# Side-chain swaps in a minibinder against a HypC/HybG/HupF family chaperone

The target is a HypC/HybG/HupF family hydrogenase formation chaperone from Actinomycetes.

Target sequence: MCLGMPGRVVDVLDAPRQSAIVDVDGKRREVSVSMLELAGQPGVRVGDWVVVHLGLAMTRIDETEARHLLESMRELTDLYERELSVDL

Starting binder sequence: SKDYEELVKFMVKEARKYVGNDKEKLRSIAHGASFVVISLYRQNPNVELIKEKIKKVVKFIAAQ

Computed backbone of the complex, before any changes:
């Protein structure tokens, strides 16, 4: 399983693709930005940082709120790992 | 937080509809959706609205 990875938007590909080219660890990848619109977030621009997971931009990384995002992800990870540990 | 607990339980329940009990797929969906939940909650801590968004988000991720 891949953890979410930070990437920097280097190009935005508008309709019909709804995608962006994102630099992740020095490698350029095309990612879908449809999730941002679905979630009610603003569109990305060149230079923006995003979390990339499964070929999707999950959210923008706001410099002023990056610490909160990381702290909250620790909390949610603990919660969903508990949910996944329940036998079904 | 109490709200996050409720939202995560809902999120995992929704994901099971698409991928059953495949824990690696559930974890992958939950990991991705959690970033969205955090962002939505910061903008508007309305649990019921976020649950509606979770349904769409989980469906979208599961289709990838």

All structures and effects on binding below are computed predictions, plausible but not measured.

## Trial 1: Ala33Ser

Ala33Ser — predicted call: no real difference from the parent, meaning the best design so far, here the starting sequence. In the binder's second helix, alanine and serine alike only graze target Met58. The added hydroxyl finds no partner, and Ala33 stays.

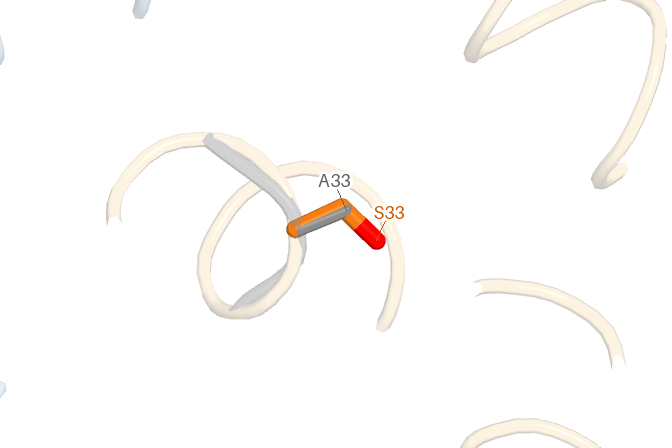
Ala33Ser, with no target residue near enough to draw; close-ups show the old side chain in gray, the new one in orange and any target residues in blue. The close-ups each come from a single predicted structure, whose polar contacts are dashed; the text goes by what most predictions agree on, which may be fewer bonds.

## Trial 2: Ile61Arg

Carrying Ile61Arg, the binder is predicted to be weaker than the parent. Ile61, in the third helix, rests against target Met35 and Met58, whereas arginine makes no lasting contact. The binder shifts, and its Ser28 loses its hydrogen bonds to target His53. A charged side chain seems ill suited to this nonpolar patch, so Ile61 stays.

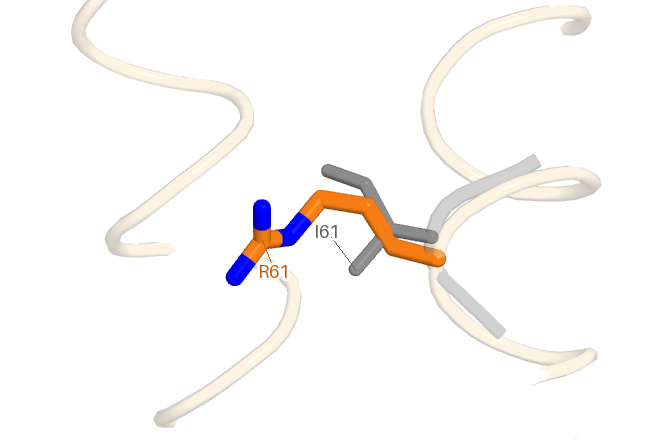
Ile61Arg, with the old binder laid onto the new pose and no target residue near enough to draw.

## Trial 3: Val57Glu

Assessed with Val57Glu, the modelled binder underperforms the parent. Val57 lies one helical turn from Ile61 and also touches target Met35. Glutamate gives up that contact, and the binder again shifts. The cost of placing a charge against methionine is a likely cause, and valine is retained.

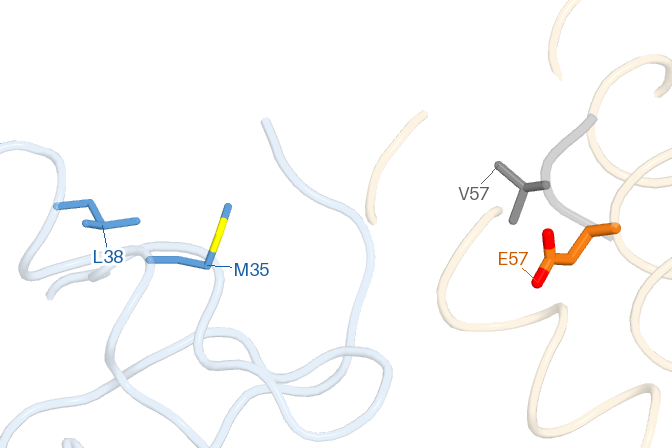
Val57Glu beside target Met35 and Leu38.

## Trial 4: Leu40Ala

Leu40Ala — predicted call: no difference. Shortening this second-helix residue removes its contact with target Ala39, but binder Val36 and Lys53 now reach that alanine. Their contacts may offset the loss. The parent keeps Leu40.

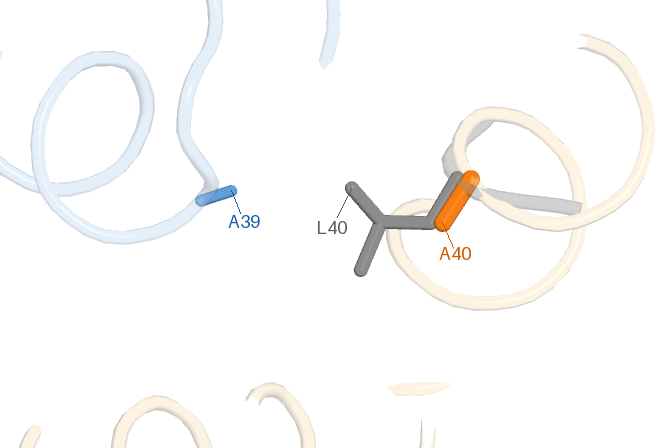
Leu40Ala beside target Ala39.

## Trial 5: His31Met

With His31Met, the binder is expected to bind more weakly than the parent. His31, in the second helix, lies against target Leu3 and hydrogen-bonds to target Tyr80. Methionine touches target Cys2 and Leu3 but does not replace the bond, and binder Met11 also loses contact with Tyr80. Nonpolar packing appears a poor substitute for the ring's polar interaction, so His31 stays.

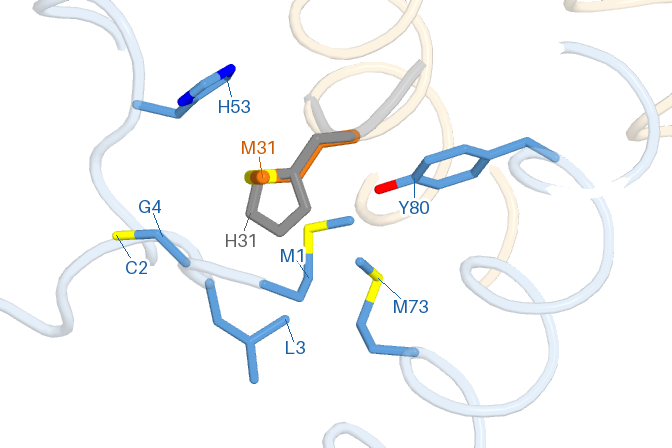
His31Met among target residues including Cys2, Leu3, His53 and Tyr80.

## Trial 6: Arg42Lys

Assessed with Arg42Lys, the binder outperforms the parent in the prediction. Late in the second helix, Arg42 forms a salt bridge with target Glu65 and leans on target His68. Lysine keeps the positive charge and the bridge but drops the His68 contact. These contacts do not explain the gain. Lys42 is carried forward in the new parent.

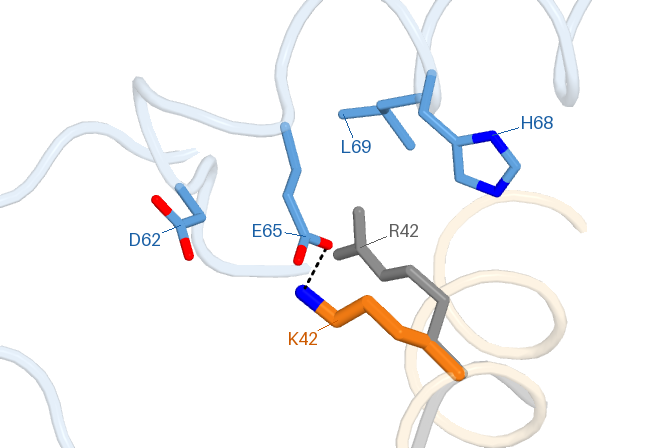
Arg42Lys with target Asp62, Glu65, His68 and Leu69.

## Trial 7: Gln64Arg

Gln64Arg — computed call: no difference. The binder's last residue rests on target Leu56 as either glutamine or arginine. The new charge gains no salt bridge, and Gln64 stays.

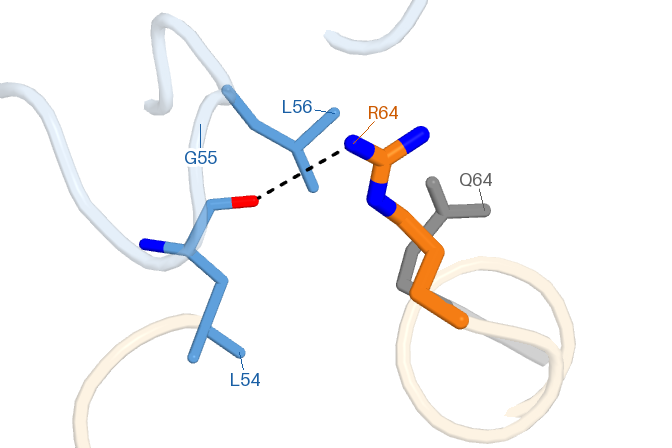
Gln64Arg near target Leu54, Gly55 and Leu56.

## Trial 8: Phe35Tyr

Carrying Phe35Tyr, the binder is predicted to be stronger than the parent. From the middle of the second helix, Phe35 nestles against target Val51, Thr59 and Met73. Tyrosine preserves these contacts, adds target Met58 and hydrogen-bonds to the backbone of target Gly4. Binder Val36, Ser39 and Leu40 also engage target Ala39, while binder Lys53 releases it.

The hydroxyl probably helps by satisfying a backbone polar group without sacrificing the ring's packing. Tyr35 joins Lys42 in the parent.

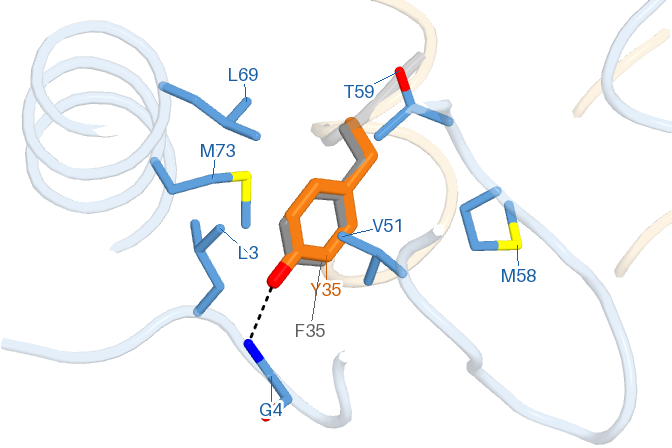
Phe35Tyr among target residues including Gly4, Val51, Met58, Thr59 and Met73.

## Trial 9: Tyr35Gln

Assessed with Tyr35Gln, the modelled binder falls far below the parent. Of the tyrosine's target partners, glutamine retains only Met73, and binder Ser28 and His31 lose contacts with target His53. Glutamine can form hydrogen bonds, but it apparently lacks the reach and broad surface that this site rewards. Tyr35 stays.

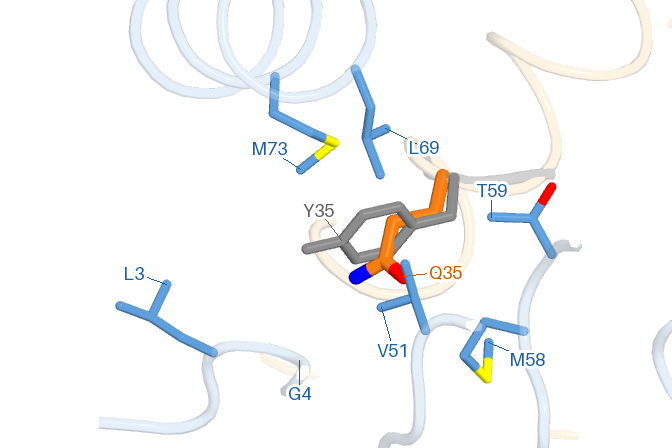
Tyr35Gln with target Gly4, Val51, Met58, Thr59, Met73 and their neighbors.

## Trial 10: Arg27Lys

Arg27Lys — predicted call: far worse. Early in the second helix, Arg27 touches target Leu84 and forms a salt bridge with target Glu81. Lysine lies against target Tyr80 and Leu84, and the bridge disappears. Arginine's longer reach and broader charged group may be needed to meet Glu81, so Arg27 stays. The same conservative swap thus has opposite predicted effects at binder positions 27 and 42.

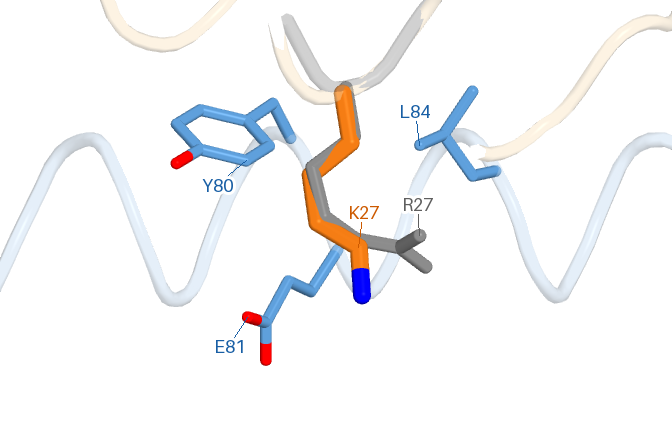
Arg27Lys beside target Tyr80, Glu81 and Leu84.

## Trial 11: Phe60Ile

With Phe60Ile, the binder is expected to bind more strongly than the parent. Phe60, in the third helix, covers target Met35, Leu38 and Leu56. Isoleucine keeps Met35 and Leu56, and binder Gln64 gains target Leu54, though some contacts with target Leu76 and Tyr80 lapse. The smaller side chain may fit more comfortably, but the contacts alone do not account for the improvement. Ile60 is carried forward.

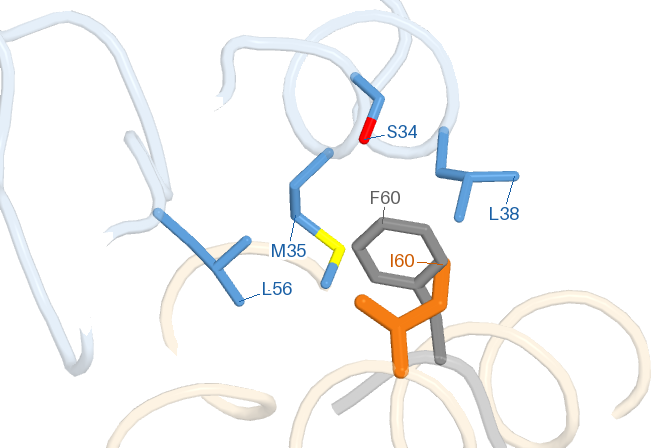
Phe60Ile with target Ser34, Met35, Leu38 and Leu56.

## Trial 12: Tyr4Asn

Assessed with Tyr4Asn, the binder performs like the parent in the prediction. Both side chains reach from the first helix to target Glu75 and Leu76, and asparagine adds a hydrogen bond to Glu75. The ring seems dispensable here, but the swap brings no advantage and is not kept.

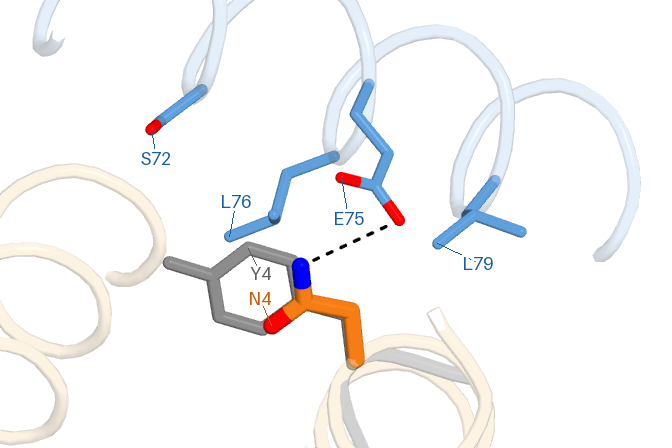
Tyr4Asn near target Ser72, Glu75, Leu76 and Leu79.

## Trial 13: Lys42His

Lys42His — computed call: no difference. Histidine, shorter and mostly uncharged, loses the salt bridge and only brushes target Glu65 and His68. Either the bridge contributes little, or gains elsewhere compensate, such as a hydrogen bond from binder Ser39 to target Gln41. Lys42 stays.

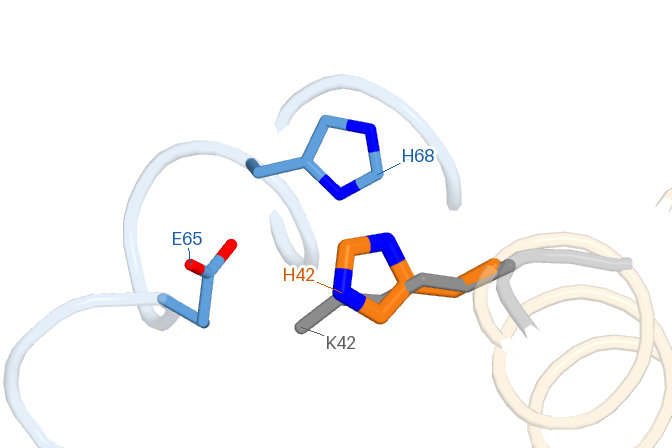
Lys42His beside target Glu65 and His68.

## Trial 14: Lys23Tyr

Carrying Lys23Tyr, the binder is predicted to bind much as the parent does. Lys23, at the start of the second helix, hydrogen-bonds to the backbone of target Leu84. Tyrosine instead rests against Leu84 and bonds to target Glu81. The exchange appears even, and lysine remains.

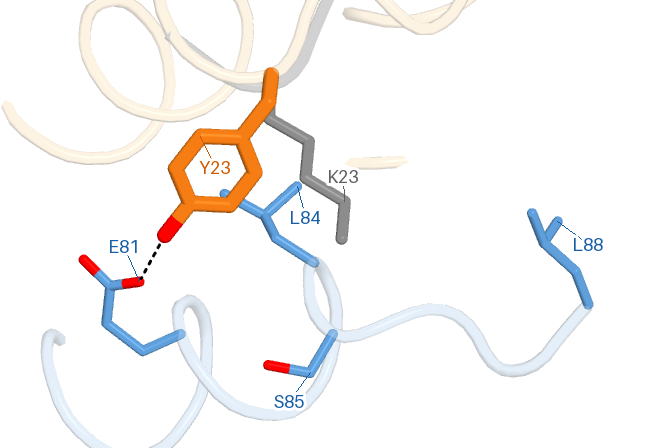
Lys23Tyr with target Glu81, Leu84, Ser85 and Leu88.

## Trial 15: Ser34Trp

Assessed with Ser34Trp, the modelled binder underperforms the parent by a wide margin. Ser34, in the second helix, sits against target Met73 and Leu76. Tryptophan keeps both and adds packing and a backbone hydrogen bond at target Ser72. However, binder Tyr4, Lys23 and Arg27 lose contacts with target Leu76, Leu84 and Glu81, respectively.

The bulky ring probably crowds the target helix, gaining locally at the expense of the wider interface. Ser34 stays.

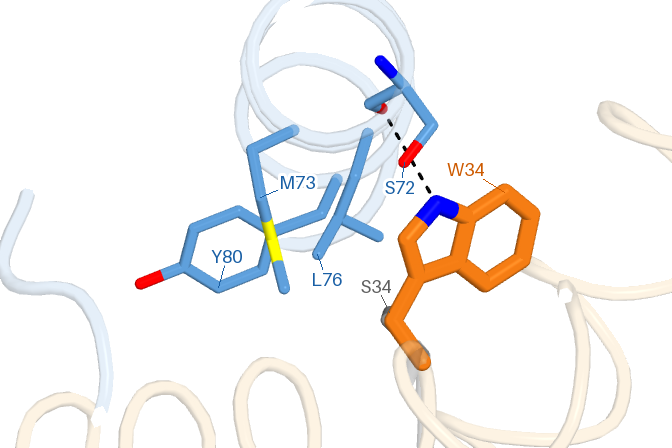
Ser34Trp against target Ser72, Met73, Leu76 and Tyr80.

## Trial 16: Ile38Val

Ile38Val — predicted call: no difference. One turn beyond Ser34, Ile38 touches target Leu69, Ser72, Met73 and Leu76. Valine, a carbon smaller, holds only Leu69 and Ser72, which apparently suffices. The parent keeps isoleucine.

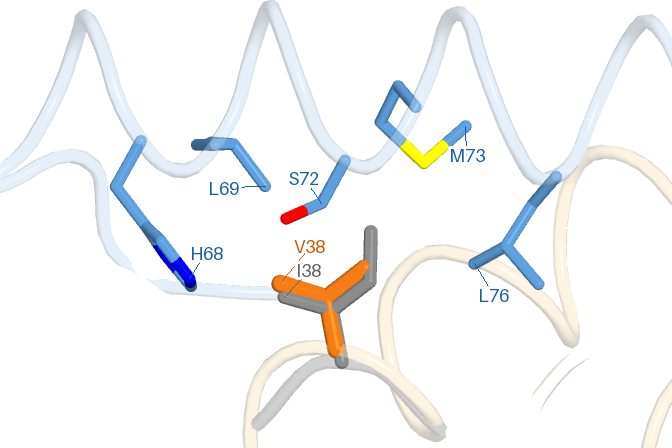
Ile38Val among target His68, Leu69, Ser72, Met73 and Leu76.

## Trial 17: Asn21Ile

With Asn21Ile, the binder's expected affinity is about that of the parent. Asn21, in the loop before the second helix, only skims target Leu88, and isoleucine finds no stable contact. The position seems too peripheral to matter much, and Asn21 stays.

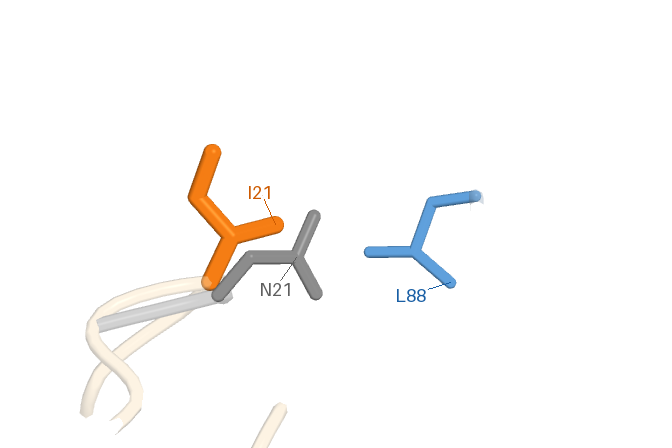
Asn21Ile near target Leu88.

## Trial 18: Lys23Ile

Assessed with Lys23Ile, the modelled binder performs like the parent. Isoleucine's side chain cannot hydrogen-bond to the backbone of target Leu84 and scarcely reaches that residue. The lysine's bond therefore seems to contribute little. The swap is not kept.

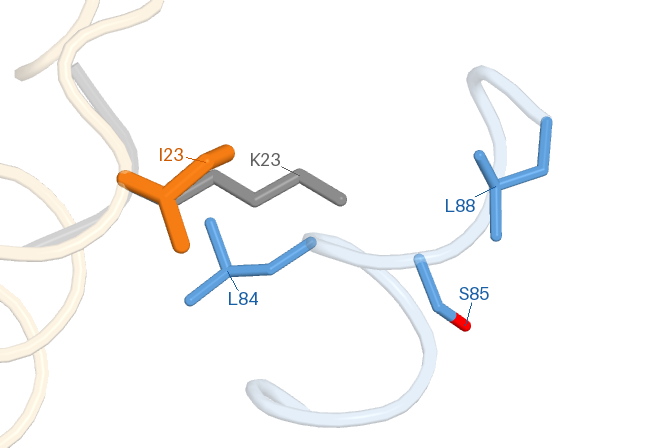
Lys23Ile near target Leu84, Ser85 and Leu88.

## Trial 19: Lys23His

Lys23His — computed call: no difference. Histidine also gives up the backbone bond, making only glancing contact with target Leu84, Asp87 and Leu88. Elsewhere, binder Arg16 gains a salt bridge with Asp87, and binder Ser39 bonds to target Gln41. The position again appears tolerant, and Lys23 stays.

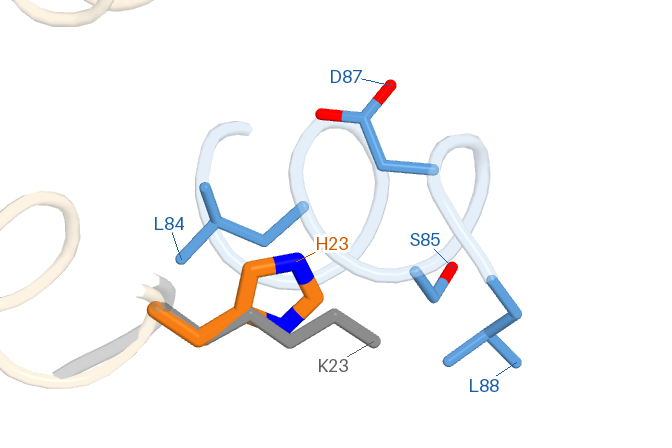
Lys23His near target Leu84, Ser85, Asp87 and Leu88.

## The design with Arg42Lys, Phe35Tyr and Phe60Ile

The highest-ranked design of the series combines Arg42Lys, Phe35Tyr and Phe60Ile. It is predicted to be a far better binder than the starting sequence, and its interface is modelled with confidence.

Final binder sequence: SKDYEELVKFMVKEARKYVGNDKEKLRSIAHGASYVVISLYKQNPNVELIKEKIKKVVKIIAAQ

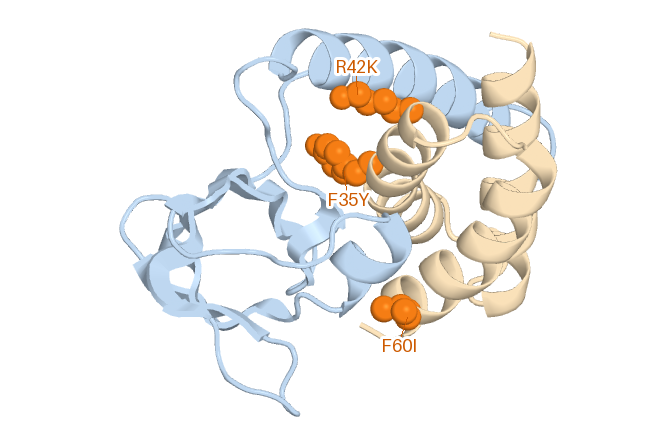
The final complex, with the target in pale blue, the binder in pale orange and the side chains that differ from the start as orange spheres.

## What this target wants from a binder

The predictions favor an interface built around the binder's second helix. Position 35 does best with tyrosine, whose ring meets target Val51, Met58, Thr59, Leu69 and Met73 while its hydroxyl reaches the Gly4 backbone. Arginine is preferred at binder position 27, opposite target Glu81, and histidine at 31, opposite target Tyr80. At binder position 34, small serine fares far better than tryptophan.

On the third helix, the predictions favor branched nonpolar side chains: Val57, Ile60 and Ile61 cover the patch formed by target Met35, Leu38, Leu56 and Met58. At binder position 42, lysine ranks above arginine, although histidine does about as well as lysine without a salt bridge. Binder positions 4, 21, 23, 33, 38, 40 and 64 tolerate the swaps tried.

The changes that the predictions disfavor are charged side chains at binder positions 57 and 61, great bulk at 34, loss of the ring at 35, and swaps that break the polar pairings at 27 and 31, even when size or charge is similar.